Scientist: The target is a DUF3347 domain-containing protein from Balneolaceae, and the binder is a helical minibinder of 63 residues.

Target: MKTILTLTLLSLISFSATAQHEHQGDHQNHQQAEMQEAHRHTQHLDTLIHHYMDAKNALVQDDFESAKASMQAFADEVHSSSEMNQHEEHAEKHEKHHSNMVVAVEEASAAENIEELRAAFQKVSKELITAVENQGYDGTLYKQYCPMYEGGSNWLSKKEEVENPFYGQAMHSCGDAVEEISQP

Starting binder: SEAERRYVELVEKALELVPEEKLIKHMEAFAKQMGKKLEDMTVSEAVKILEKIIEFLEILKRR

Predicted starting complex, target first:
Amino acid sequence: MKTILTLTLLSLISFSATAQHEHQGDHQNHQQAEMQEAHRHTQHLDTLIHHYMDAKNALVQDDFESAKASMQAFADEVHSSSEMNQHEEHAEKHEKHHSNMVVAVEEASAAENIEELRAAFQKVSKELITAVENQGYDGTLYKQYCPMYEGGSNWLSKKEEVENPFYGQAMHSCGDAVEEISQP
Amino acid sequence: SEAERRYVELVEKALELVPEEKLIKHMEAFAKQMGKKLEDMTVSEAVKILEKIIEFLEILKRR
């Protein structure tokens, strides 16, 4: 009886003490480190989205050289975060998504023509959509879909208007399914 | 029925444009867009899918 009650009270006290520490302001070393890491993840995703959209827009215009340059910048950002994964939190998240993204950006870097680059872009798009759906994004994105490319393919856009990166100028309008991905 | 005759007509037309394997992949992707498997489609839904597939294939051929 007394032992059970004592354990319960200690658990509640520990929880309350944790809650009290949330009010300590700028000398919360643990909370500042968590906020700085969250800020870096937000900046990383923003940078990825920026380069991704440049690549997408170039593919819409059938511009292989611009699309590849943008995908190289995207790949450089992906590789930069991979080198940071020597820490336990990044090592824990090495799951399928990170490994798949690394493979996809390496395919994009090796692409010698727009067809190869579009195949890699499909894989990058899949992994980036997963990342956005899991982490959220501060802004409005649209998940678009074309059922005609390689068994059905999604991509992200900042515009609701469909401009297809897989067919480019041949078929801009393939992409009737639009799903808004808003911030969390 | 009329829908079944239309379906057969559209399949024959689509097979003039693409091989059967690719046609099945297109139809599966359209069904997925509707949240369904191809085997769960009604004949009327399959007709609508085939009409869209043929429309897109004809656009691509004009290039």

Where is the site?

Colleague: Mostly on target loops bearing Pro147, Met148, Glu150, Gly151, Gly152, Tyr167, Ala170, Met171 and Cys174, with Tyr145 and Asp176 on strands. All the structures and effects on binding come from computation, and none is measured.

Scientist: Each step alters the parent, the best binder so far. What about valine in place of Ile54 and glutamine in place of Phe56, in helix 3?

Colleague: Ile54 has no lasting contact, while Phe56 rests against the target's Met148, Met171 and Cys174. The variant ranks worse. No reliable pose emerges, perhaps because polar glutamine suits that sulfur-rich, hydrophobic patch poorly.

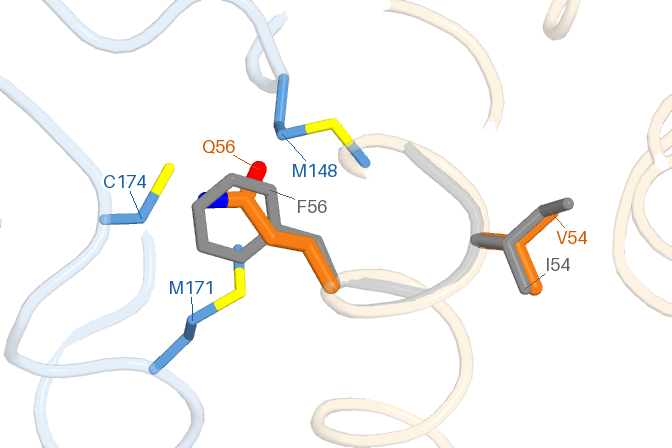
Glutamine in place of Phe56 and valine in place of Ile54, with old side chains gray, new ones orange, and target Met148, Met171 and Cys174 blue. Only one of the repeated predictions is pictured each time, with dashes for its possible hydrogen bonds; only those that persist from model to model count as bonds in the text.

Scientist: And glutamate in place of Phe56, with asparagine in place of Leu60?

Colleague: Leu60 extends Phe56's hydrophobic surface to the target's Tyr167 and Met171. The predicted effect is strongly negative. The binder's placement becomes uncertain; burying charged and polar groups there is probably costly.

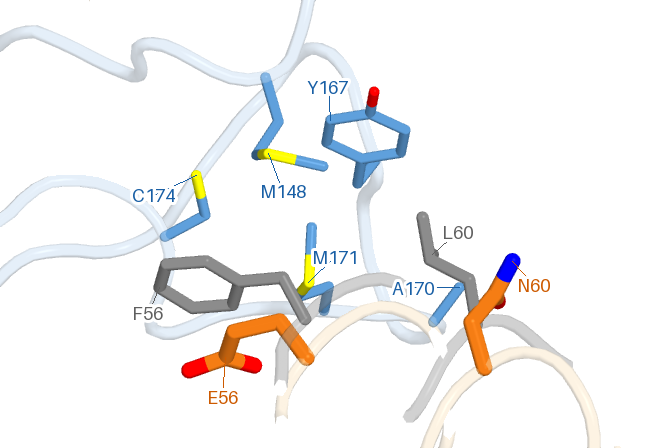
Glutamate in place of Phe56 and asparagine in place of Leu60, overlaid on the parent's pose by target Met148, Tyr167 and Met171.

Scientist: In helix 2, methionine in place of Phe30 and phenylalanine in place of Gln33?

Colleague: Phe30 covers target Pro147 and Met148, and Gln33 meets target Tyr145 and Ala177. This ranks far worse. There is no dependable pose, but losing a ring against proline or adding bulk at 33 could be responsible.

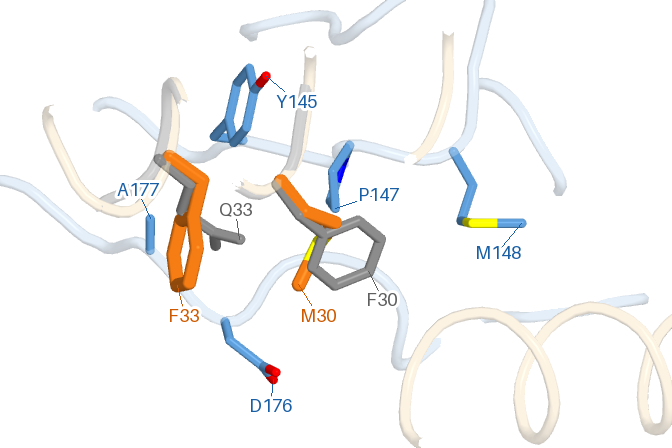
Methionine in place of Phe30 and phenylalanine in place of Gln33, overlaid on the parent's pose by target Tyr145, Pro147 and Met148.

Scientist: How about leucine in place of Ala29 and aspartate in place of Gln33?

Colleague: Ala29, a turn from Gln33, touches target Pro147 and Gly151, and its backbone hydrogen-bonds to target Tyr145. The pair comes out behind in the prediction. No clear pose results; leucine may be too large for such a close approach.

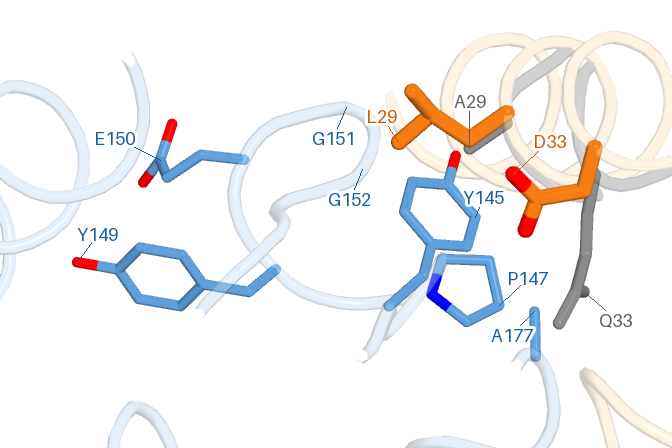
Leucine in place of Ala29 and aspartate in place of Gln33, overlaid on the parent's pose by target Tyr145, Pro147 and Gly151.

Scientist: Phenylalanine in place of Leu60 and aspartate in place of Arg63?

Colleague: Leu60 lies on target Tyr167 and Met171, and Arg63, in the binder's tail, on target Ala170. This is a far poorer predicted binder. With no trustworthy pose, contacts cannot tell us whether bulk or charge reversal matters.

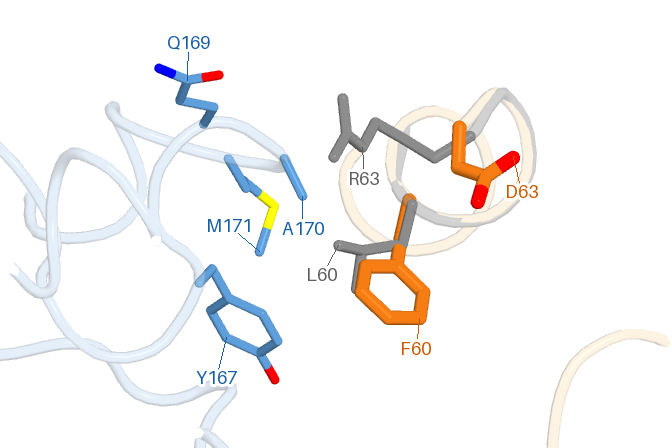
Phenylalanine in place of Leu60 and aspartate in place of Arg63, overlaid on the parent's pose by target Tyr167, Ala170 and Met171.

Scientist: What of lysine in place of Gln33 and proline in place of Leu60?

Colleague: Gln33 leans on the target's Tyr145, and Leu60 on its Tyr167 and Met171. The step is predicted to be strongly deleterious. Docking is uncertain, plausibly because proline disrupts helix 3 and removes leucine's packing.

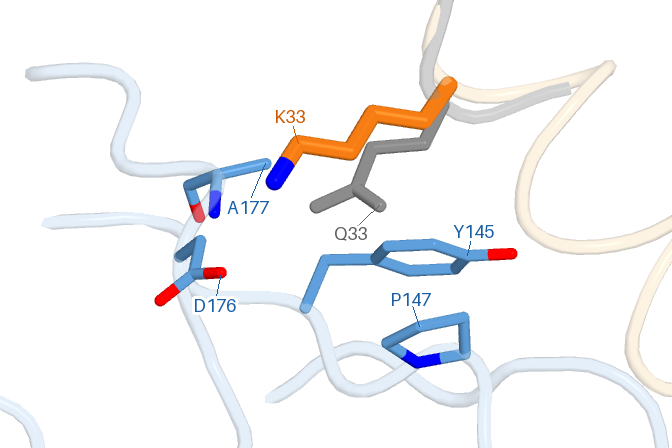
Lysine in place of Gln33, overlaid on the parent's pose by target Tyr145, Asp176 and Ala177.

Scientist: Valine in place of Ala29, with tyrosine in place of Arg63?

Colleague: Ala29 nestles by target Pro147 and Gly151, and Arg63 by target Ala170. It ranks far worse. No convincing pose appears; branched valine may crowd the target loop, and it favors helices less than alanine does.

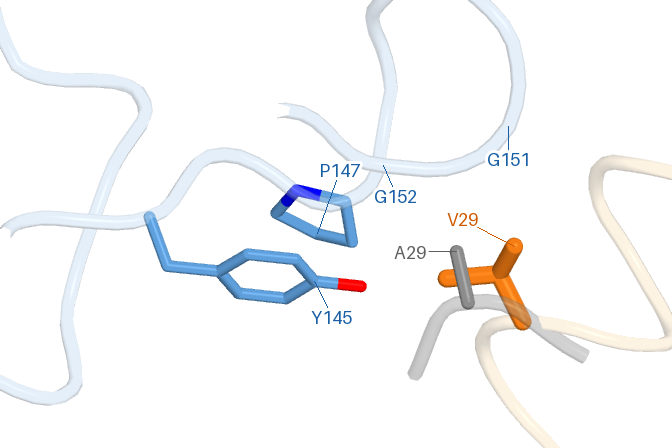
Valine in place of Ala29, with target Tyr145, Pro147 and Gly151.

Scientist: And lysine in place of His26, with glutamine in place of Arg63?

Colleague: His26, in helix 2, touches target Met148, and Arg63 touches target Ala170. The variant ranks far better and becomes the parent. In a shifted pose, Gln63 retains the Ala170 contact, while Lys26 both lies against Met148 and hydrogen-bonds to its backbone. That bond may explain the gain, though neither swap is tested alone.

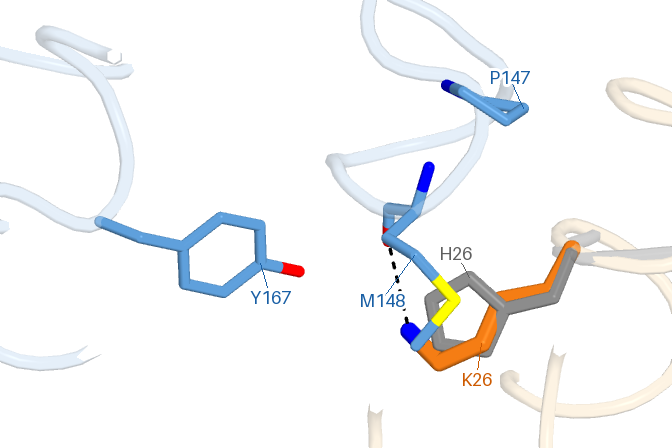
Lysine in place of His26, with the old binder overlaid on the new pose by target Pro147, Met148 and Tyr167.

Scientist: Glycine in place of Ala29 and proline in place of Phe56?

Colleague: Ala29 contacts target Tyr145, Pro147 and Gly151, and Phe56 covers the hydrophobic patch. The predicted effect is negative. The binder moves, Gly29 keeps only its backbone bond, Pro56 misses target Cys174, and binder Ile59 leaves target Met171. Binder Lys26 gains a hydrogen bond to target Tyr167 and binder Lys32 meets target Tyr145, but a proline within the helix probably costs more.

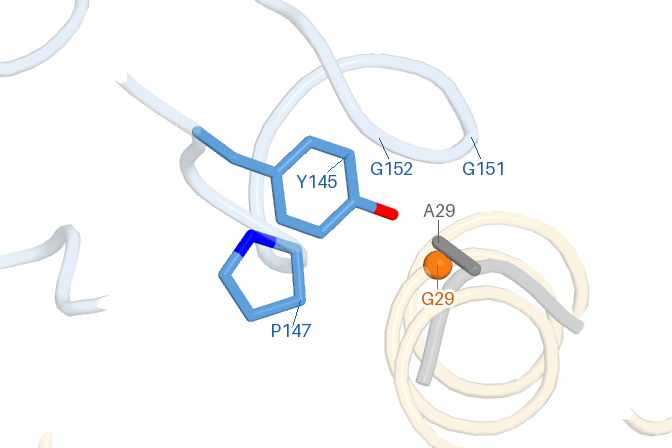
Glycine in place of Ala29, with target Tyr145, Pro147 and Gly151.

Scientist: What about glutamate in place of Ala3, again with glycine in place of Ala29?

Colleague: Ala3, in helix 1, has no stable partner; Ala29 sits against target Pro147 and Gly151. This comes out far ahead in the prediction, so both swaps carry forward. Glu3 makes no lasting contact either, and Gly29 keeps the backbone bond to target Tyr145 as the pose shifts. Losing the methyl may let helix 2 settle closer, although Glu3 could contribute.

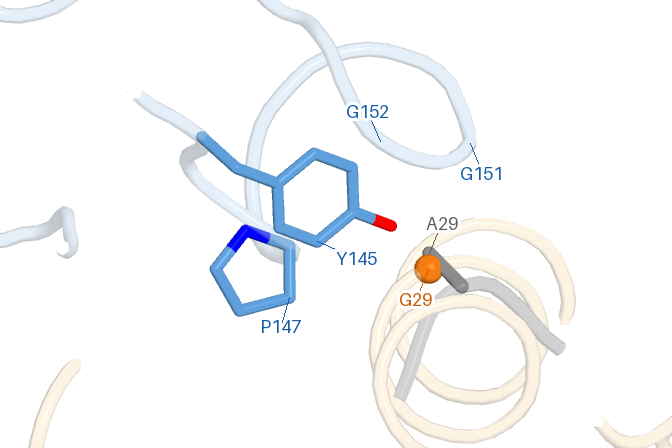
Glycine in place of Ala29, with target Tyr145, Pro147, Gly151 and Gly152.

Scientist: Arginine in place of Lys25 and histidine in place of Lys32, both in helix 2?

Colleague: Lys25 touches target Glu150; Lys32 lies along target Tyr145 and hydrogen-bonds to the backbone of target Gly151. The step is predicted to be neutral, and the parent stays. Arg25 adds a salt bridge to Glu150 and a hydrogen bond to its backbone, while His32 loses the Gly151 bond, so the changes may cancel.

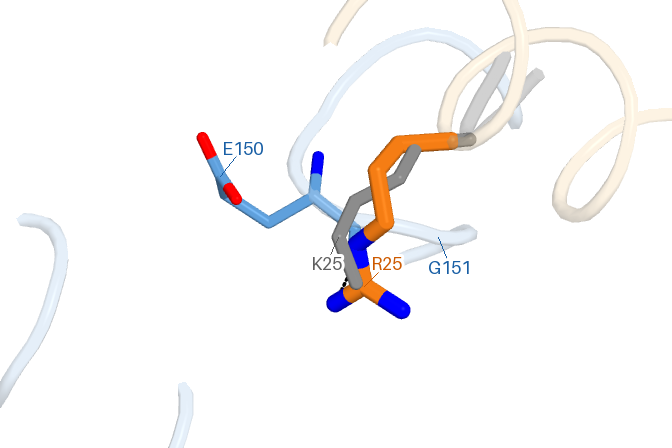
Arginine in place of Lys25, with target Glu150 and Gly151.

Scientist: Tryptophan in place of Glu28 and serine in place of Leu60?

Colleague: Glu28, in helix 2, only grazes target Gly151, whereas Leu60 now spans target Tyr167, Ala170 and Met171. It ranks worse. Trp28 remains peripheral, and Ser60 just brushes Ala170 and Met171. The lost packing likely outweighs a new salt bridge from binder Lys25 to target Glu150.

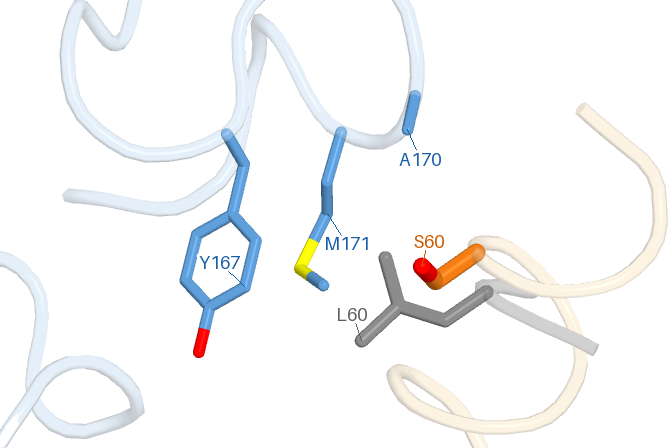
Serine in place of Leu60, with target Tyr167, Ala170 and Met171.

Scientist: How about glutamine in place of both Ile53 and Phe56?

Colleague: Both press on target Met148 from helix 3, with Phe56 also reaching target Met171 and Cys174. The predicted effect is strongly negative. The binder cannot be placed reliably, presumably because amides are poor partners for that nonpolar surface.

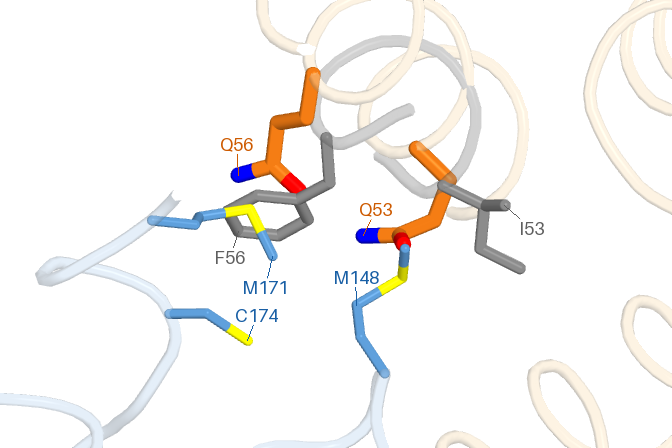
Glutamine in place of Ile53 and Phe56, overlaid on the parent's pose by target Met148, Met171 and Cys174.

Scientist: Aspartate in place of Gly29 and lysine in place of Gln33?

Colleague: Both original residues contact target Tyr145, and Gln33 now hydrogen-bonds to target Asp176. The variant falls far behind in the prediction. No credible pose remains. Lysine might have paired with Asp176, but aspartate probably forces a charge into a tight space.

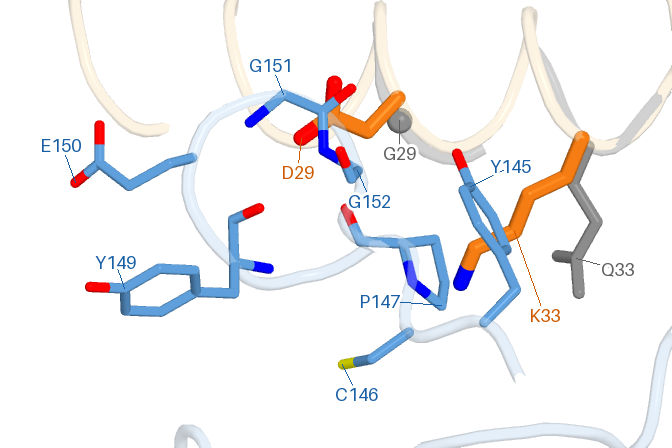
Aspartate in place of Gly29 and lysine in place of Gln33, overlaid on the parent's pose by target Tyr145, Pro147 and Gly151.

Scientist: And valine in place of Phe56, with tyrosine in place of Leu60?

Colleague: Phe56 reaches the target's Met148, Met171 and Cys174, and Leu60 its Tyr167, Ala170 and Met171. This is a much poorer predicted binder. The pose changes, with Tyr60 keeping leucine's partners but Val56 reaching only Met148, which suggests that position 56 needs size as well as hydrophobicity.

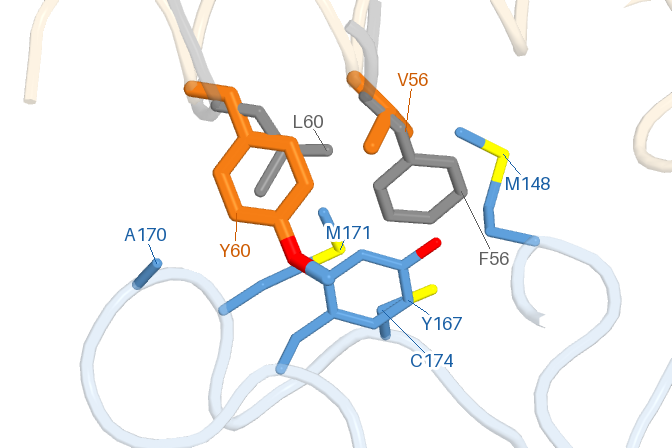
Valine in place of Phe56 and tyrosine in place of Leu60, with target Met148, Tyr167, Met171 and Cys174.

Scientist: Which design ranks best overall?

Colleague: The one carrying Glu3, Lys26, Gly29 and Gln63, which ranks far better than the start and has a confidently predicted interface.

Its sequence: SEEERRYVELVEKALELVPEEKLIKKMEGFAKQMGKKLEDMTVSEAVKILEKIIEFLEILKRQ

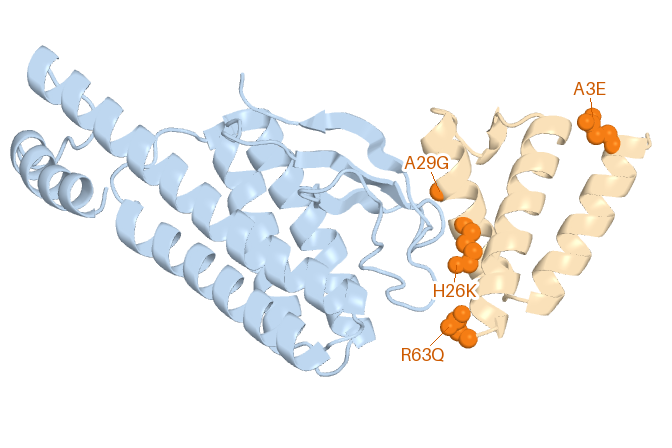
The final complex, with the target pale blue, the binder pale orange, and side chains that differ from the start as orange spheres.

Scientist: So what does this target want from a binder?

Colleague: The predictions favor a hydrophobic face over the target's Met148 and Met171, with binder Phe56 spanning both, supported by Phe30, Ile53, Leu57, Ile59 and Leu60. On helix 2, they favor tiny glycine at 29 and long polar side chains, with Lys26 and Lys32 bonding to the target backbone and Gln33 to target Asp176. Because the swaps come in pairs, individual preferences are inferences. Still, the predictions argue against anything larger than alanine at 29, polar or smaller residues at 56, and polar, aromatic or proline replacements for Leu60.